A tryptophan, the only one in the target, sits on a loop at a site that also takes in a lysine-rich helix and a neighbouring strand. The target is a bacterial Smr domain-containing protein, possibly just one domain of it, and the binder is a 65-residue minibinder.

Target sequence: MKLKLDLHDIFNKGHEIDKALRGIIDEAVQKKAATVEIIPGKGSGQLKKKVIRFLEQKDIKQLYHRIEKDGDNWGRLFVHFRHDAPTGRRGRGR

Starting binder: QKRTVYDFSDLPYSANDLFSIFERARRNGRSLRRVRRRLRARLPERQRHFVDFIVEIEEEELEQQ

Co-folded model of the target and the binder:
Amino acid sequence: MKLKLDLHDIFNKGHEIDKALRGIIDEAVQKKAATVEIIPGKGSGQLKKKVIRFLEQKDIKQLYHRIEKDGDNWGRLFVHFRHDAPTGRRGRGR
Amino acid sequence: QKRTVYDFSDLPYSANDLFSIFERARRNGRSLRRVRRRLRARLPERQRHFVDFIVEIEEEELEQQ
């Protein structure tokens, strides 16, 4: 399952961005999404910085195992969540 | 399509630390490419892509100014 959050419409509304980021992460955890696509848009350096700072927070950082970007001039990135990386069968840890 | 893994474990710099380093470099008129090279030299190869990631953001921000 893959979720998408498009931020380029609210790029200058800081508190709404924080709320949206937390909301999509909470949804991804609840629905066990494999990937969240976050779209700050091209030419959005300050928004991209905000997204990176958010993802680096301890409680968020522990939820994913990989971040990928789209090409050299990225306008979006992909956050790959840990609950997709394990086998996830029975959780017995054998 | 090469996938870049960003490893945040045991980094000597947070993202905020790197942003501050580049901000100071800009105030002092230093090239972002030179700063990138210096920072990459300080990091294990597996973590150098994190610097590249930050530099792309910094370059994009400069184009908006």
């Amino acid at each position: 399952m893959k979720l998408k959050l498009d931020l380029h419409d609210i790029f200058n509304k800081g508190h709404e961005i924080d709320k949206a980021l937390r909301g999509i992460i909470d949804e991804a955890v609840q629905k066990k999404a494999a990937t969240v696509e976050i779209i700050p848009g091209k030419g959005s350096g300050q928004l991209k910085k905000k997204v990176i700072r958010f993802l680096e927070q301890k409680d968020i950082k522990q939820l994913y195992h990989r971040i990928e970007k789209d090409g050299d001039n990225w306008g979006r990135l992909f956050v790959h969540f840990r609950h997709d990386a394990p086998t996830g069968r029975r959780g017995r840890g054998r | 399509q090469k996938r870049t893994v960003y490893d945040f474990s045991d980094l000597p710099y947070s993202a905020n630390d790197l942003f501050s380093i580049f901000e100071r470099a800009r105030r002092n008129g230093r090239s972002l490419r030179r700063v990138r090279r210096r920072l990459r030299a300080r990091l294990p190869e597996r973590q150098r892509h994190f610097v590249d990631f930050i530099v792309e953001i910094e370059e994009e921000e400069l184009e908006q100014q």

All structures here are predicted, and effects on binding are computed from them, not measured. Each variant makes replacements in the reference, the best binder so far, which at first is the starting sequence.

## Variant 1: F19D, E60P

Binder Phe19, in the first helix, rests against target Lys49 and Arg53. Binder Glu60, in the third helix, pairs with target Lys48 and hydrogen-bonds to the Gly43 backbone. Together, F19D and E60P are expected to weaken binding, so the reference stands. The variant cannot be placed reliably on the target. Lost aromatic packing, a lost salt bridge or a proline-distorted helix could each contribute.

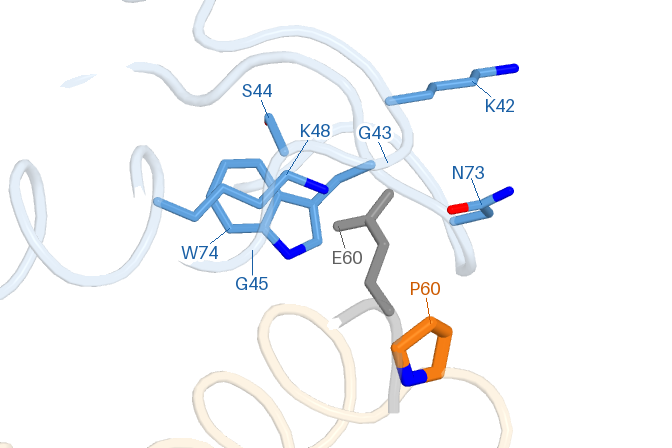
E60P laid onto the reference pose near target Gly43 and Lys48, with the old side chain gray, the new one orange and target residues blue. Here and below, any dashes link polar atoms that lie close in one sampled model; only those that persist from model to model count as bonds in the text.

## Variant 2: S14R, F19Q

Binder Ser14 grazes target Glu56, while Phe19 covers target Lys49 and Arg53. S14R with F19Q is a predicted regression from the reference and is dropped. Again no dependable pose emerges. Both variants so far remove Phe19, which suggests that its ring matters, though neither isolates it.

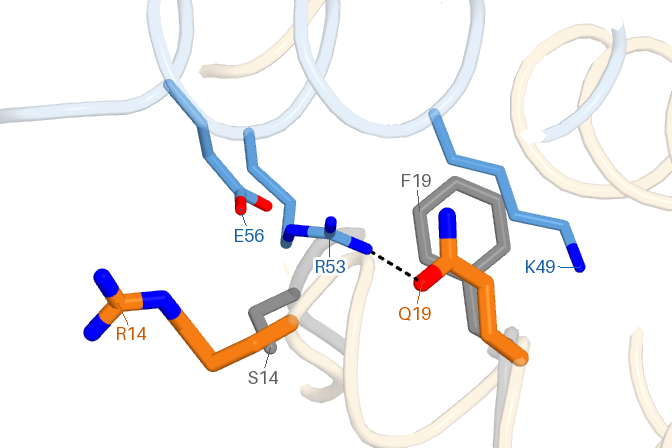
F19Q and S14R with target Lys49, Arg53 and Glu56.

## Variant 3: S20D

Binder Ser20, in the first helix, has no consistent partner on the target. Where S20D is made, predicted affinity climbs, and this becomes the reference. Asp20 forms a salt bridge with target Arg53, the likely source of the gain. Elsewhere, binder Lys2 gains a backbone hydrogen bond with target Gly71, while hydrogen bonds to target Gly43 and binder Tyr6's packing against target Ile67 disappear.

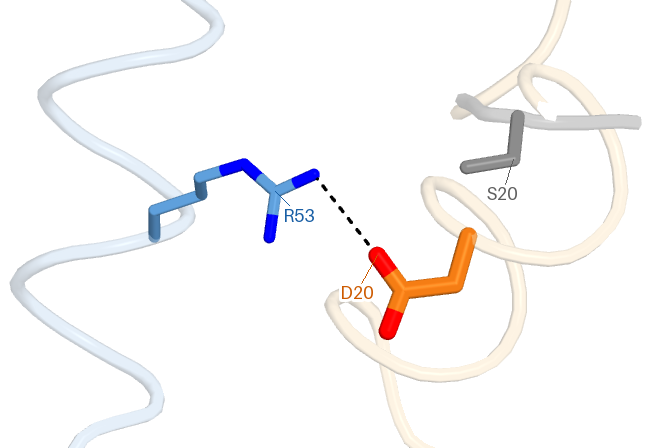
S20D with target Arg53.

## Variant 4: E60H

Binder Glu60 lies against target Gly43 and Lys48, forming a salt bridge with the lysine. The modelled consequence of E60H for complex formation is a large loss, and Glu60 stays. His60 touches only Gly43, and binder Glu61 and Gln64 lose contacts at target Ser44 and Gly45. A mostly neutral histidine probably cannot hold this end of the helix against Lys48 as a carboxylate does.

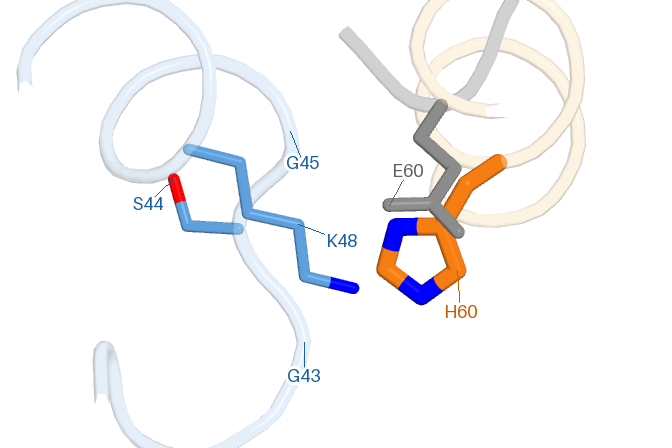
E60H with target Gly43, Ser44, Gly45 and Lys48.

## Variant 5: E23M, R26N, E56P

Binder Glu23 has no stable contact, Arg26 sits near the like charge of target Lys49, and the binder's Glu56 brushes target Lys69 and Trp74. The three replacements are computed to be strongly destabilizing for binding, and none is kept. With no trustworthy pose, contacts cannot explain the result. Proline within the third helix is a plausible cause, since it lacks the backbone hydrogen that helices rely on.

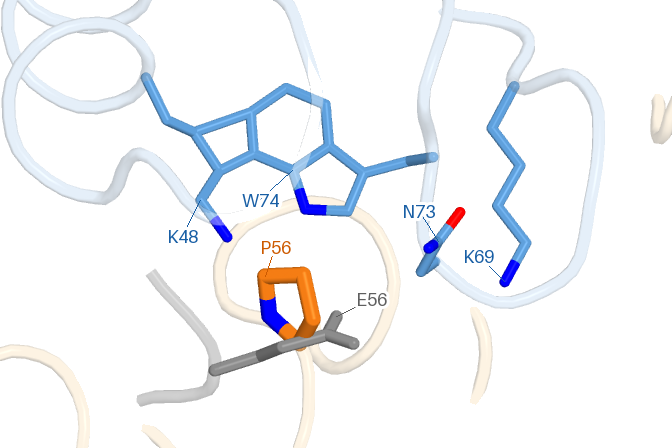
E56P with target Lys48, Lys69, Asn73 and Trp74.

## Variant 6: F53E, E60S, E61Q

In the binder's third helix, Phe53 nestles against target Ile52, Lys69 and Trp74, while Glu60 and Glu61 pair with target Lys48 and Lys49 respectively. Replacing all three is expected to weaken binding, so the reference is unchanged.

The binder shifts, rearranging its strand contacts. Glu53 pairs with Lys69 and still touches Trp74 but leaves Ile52, Ser60 has no regular partner, and Gln61 touches only target Gln46. One new salt bridge probably cannot repay the loss of two others and an aromatic ring.

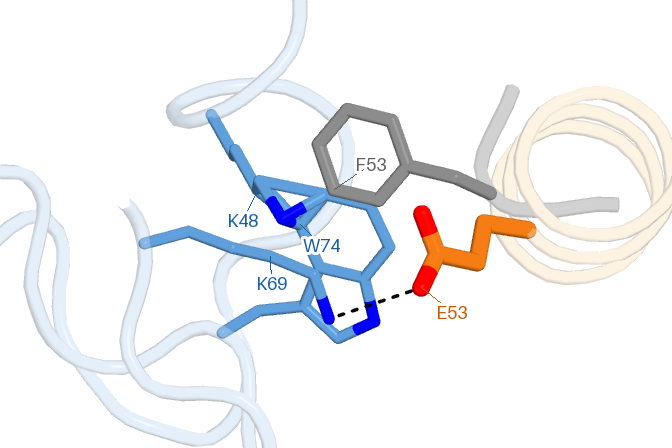
F53E with target Lys48, Lys69 and Trp74, the old binder laid onto the new pose.

## Variant 7: Y6F, F8M

Tyr6, on the binder's strand, shares a backbone hydrogen bond with target Ile67 and leans on Lys69. Binder Phe8, in the following loop, touches target Glu56, Tyr64 and Ile67. Y6F with F8M is a large predicted improvement on the reference, and both are carried forward.

Phe6 keeps the backbone bond and now packs against Ile67. Met8 retains Tyr64 and Ile67 and adds a backbone hydrogen bond with target His65. Binder Phe53 also reaches target Ile67 and Leu77. Longer strand pairing and a snugger hydrophobic cluster may explain the gain, but neither replacement can be credited alone.

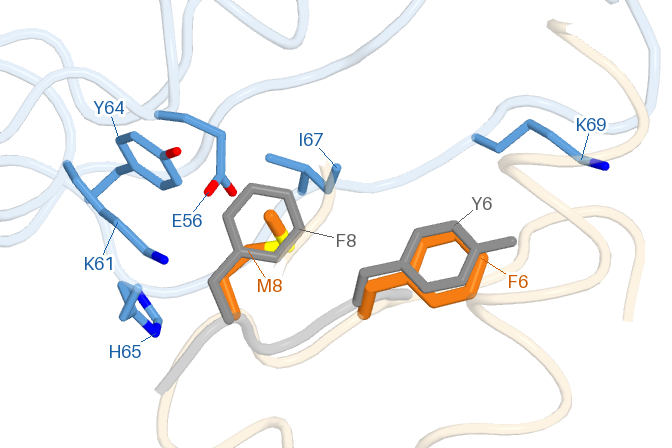
F8M and Y6F with target Tyr64, His65, Ile67 and Lys69.

## Variant 8: E23D

Binder Glu23 makes only glancing contact with target Arg53. With E23D, modelled affinity rises, and the variant becomes the reference. Asp23 forms salt bridges with both target Lys49 and Arg53. Since the charge is unchanged, the shorter side chain presumably positions it better between the two.

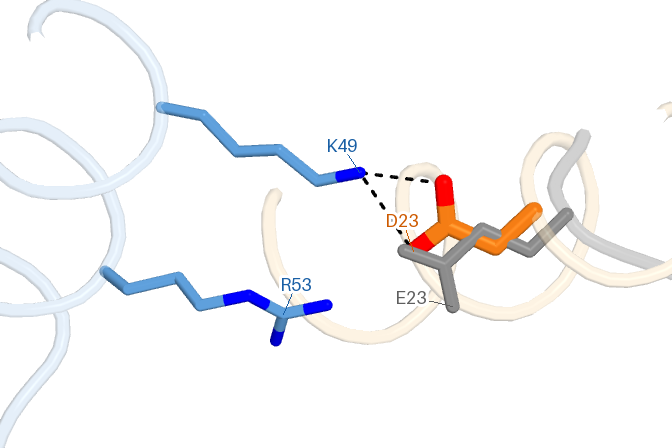
E23D with target Lys49 and Arg53.

## Variant 9: K2N

Binder Lys2 shares a backbone hydrogen bond with target Gly71. K2N makes essentially no difference to predicted complex formation, and Lys2 is retained. Asn2 forms the same bond, consistent with a contact that depends little on the side chain.

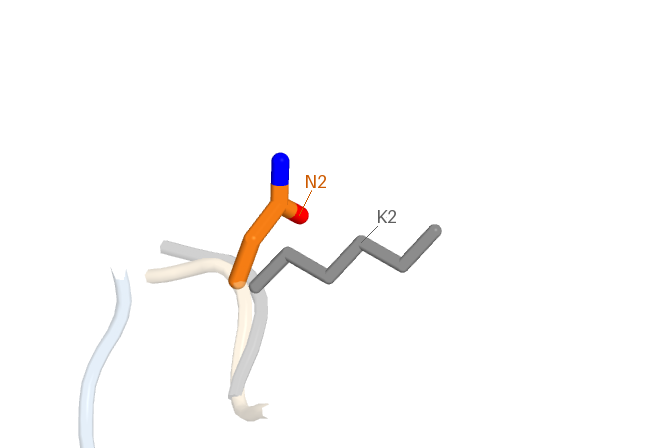
K2N, with no target residue near enough to draw.

## Variant 10: Q64E

Binder Gln64 touches target Ser44 and Gln46 and hydrogen-bonds to the backbone of Gly45 and Gln46. Q64E is computed to be about neutral for binding and is not adopted here. Glu64 reproduces these contacts, so either an amide or a carboxylate seems to suit the start of the target's helix.

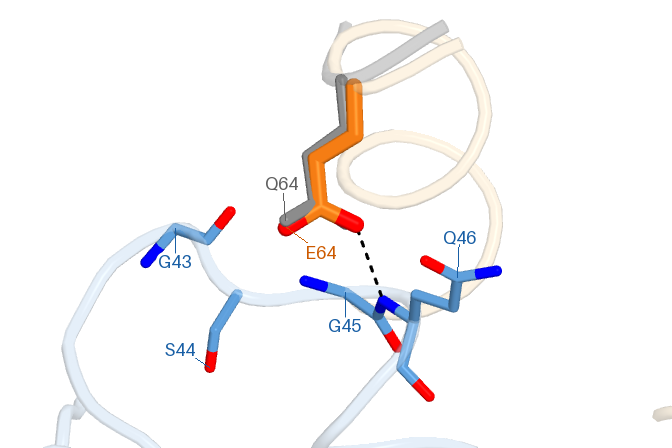
Q64E with target Gly43, Ser44, Gly45 and Gln46.

## Variant 11: V5R

Val5, on the binder's strand, lies against target Arg66 and Glu68. V5R is expected to leave binding much as it is, and Val5 stays. Arg5 keeps both contacts and pairs with Glu68, but it brings positive charge close to Arg66, and binder Arg3 loses its own bridge to Glu68. These effects may cancel.

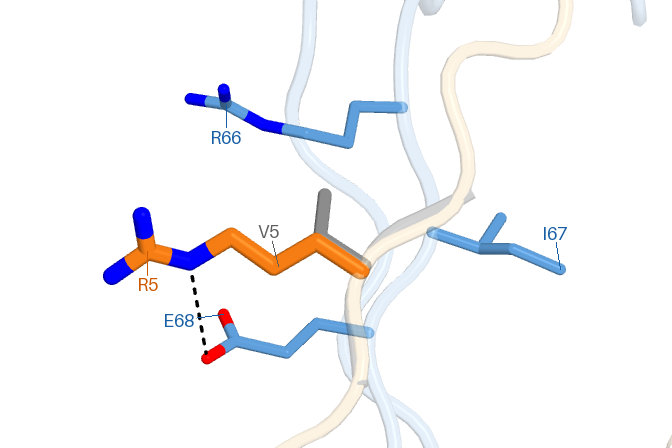
V5R with target Arg66, Ile67 and Glu68.

## Variant 12: T4I, S9D, Q64E

Binder Thr4 touches target Lys69 and pairs with its backbone, Ser9 skims target His65 and Arg82, and Gln64 meets target Ser44 through Gln46. Together the replacements are a predicted improvement, and all three enter the reference.

Ile4 keeps the Lys69 contacts and adds target Gly71, Asp9 forms a salt bridge with Arg82, and Glu64 preserves the hydrogen bonds to the target backbone. Since Q64E alone changes little, the gain probably involves T4I, S9D or both.

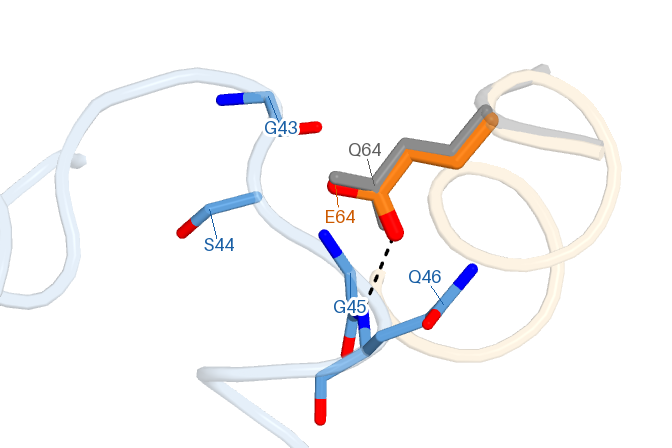
Q64E in this variant, with target Gly43, Ser44, Gly45 and Gln46.

## Variant 13: F6E, M8Q

Binder Phe6 sits against target Ile67 and Lys69, and Met8 runs along target Tyr64 through Ile67, both with backbone pairing. F6E with M8Q brings a large loss in modelled complex formation and is discarded.

Glu6 keeps its backbone bond and pairs with target Lys61, but it approaches the like charge of target Glu56. Gln8 hydrogen-bonds to the backbone of target Lys61 and Tyr64, giving up the pairing with His65. Neither side chain covers Ile67, and binder Arg3 loses target Glu68. New polar contacts appear to be a poor exchange for hydrophobic packing here.

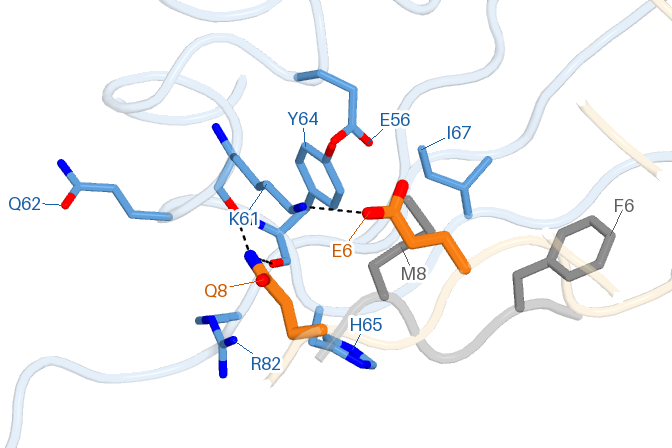
M8Q and F6E with target Glu56, Lys61, Tyr64, His65 and Ile67.

## Variant 14: Q1K, F6V

Binder Gln1 only just reaches target Asp70 and Gly71, while Phe6 covers target Ile67 and Lys69. Q1K with F6V is predicted to be strongly destabilizing for binding, and the reference holds.

Lys1 grazes target Asp72, and Val6 keeps the backbone bond to Ile67 without the packing. Binder Asn16 and Asp20 lose their contacts with target Glu56 and Arg53 respectively, although the binder's Glu56 engages target Lys69 and Trp74. Valine is probably too small to fill the ring's space, but its effect is not isolated.

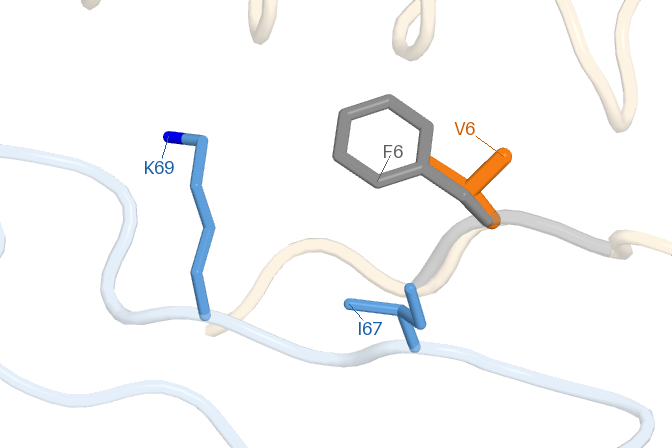
F6V with target Ile67 and Lys69.

## Variant 15: E56D, E61Y

Binder Glu56 lightly touches target Lys69, Asn73 and Trp74. Binder Glu61 lies along target Gly45, Gln46 and Lys49, pairing with the lysine. E56D with E61Y is expected to weaken binding, and neither is kept. Asp56 has no lasting contact, Tyr61 keeps the packing without the salt bridge, and binder Ile57 leaves Gly45. The lost pairing with Lys49 is a likely contributor.

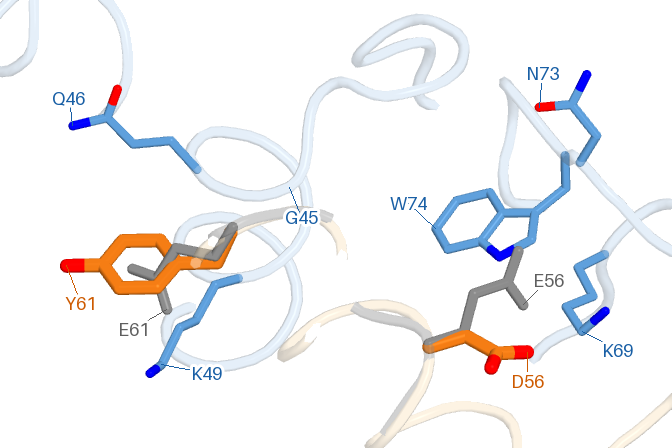
E61Y and E56D with target Gly45, Gln46, Lys49, Lys69 and Trp74.

## Variant 16: E58I, E60K

Binder Glu58 and Glu60 form salt bridges with target Lys49 and Lys48 respectively. E58I with E60K is a computed regression from the reference and is set aside. Ile58 finds no steady partner, Lys60 only skirts Lys48 and its neighbours, and binder Asp23 also loses its bridge to Lys49. Removing two acids and adding a base probably suits this positive surface poorly.

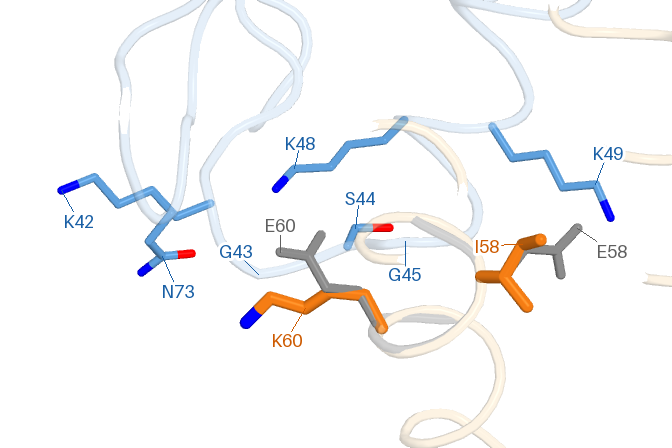
E60K and E58I with target Lys42, Gly45, Lys48 and Lys49.

## What this target wants

The best design overall is variant 12, which carries T4I, Y6F, F8M, S9D, S20D, E23D and Q64E. It is predicted to bind far better than the start, and its interface is modelled with confidence.

Final binder: QKRIVFDMDDLPYSANDLFDIFDRARRNGRSLRRVRRRLRARLPERQRHFVDFIVEIEEEELEEQ

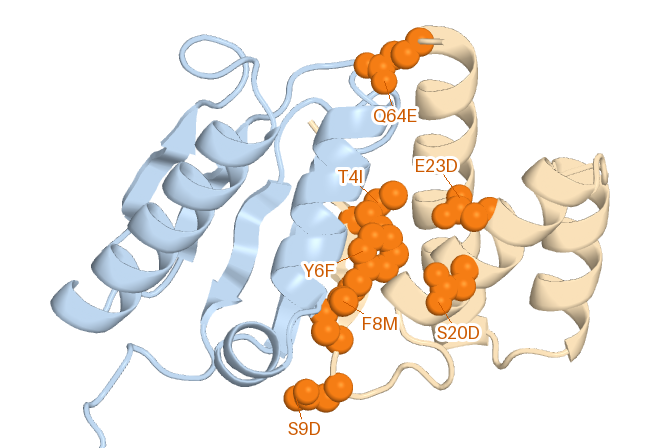
The final complex, with the target pale blue, the binder pale orange and side chains that differ from the start as orange spheres.

The predictions favor a binder that pairs its backbone, at positions 2, 4, 6 and 8, with target Gly71, Lys69, Ile67 and His65. They favor large nonpolar side chains around target Ile67, supplied by binder Phe6, Met8 and Phe53. Binder Phe53 and Ile57 cover target Trp74, and binder Phe19 lies on the target's helix.

Around this core, they favor acids that reach the target's basic residues: binder Asp20 and Asp23 for Arg53; Asp23, Glu58 and Glu61 for Lys49; Glu60 for Lys48; and possibly Asp9 for Arg82. Length matters as well as charge, with aspartate preferred to glutamate at position 23. Binder positions 2, 5 and 64 tolerate the replacements tried.

The clearest thing to avoid is losing binder Glu60. On the evidence of combined replacements, the predictions also disfavor proline in the third helix, stripping that helix of its other acids, and small or strongly polar side chains in the hydrophobic core.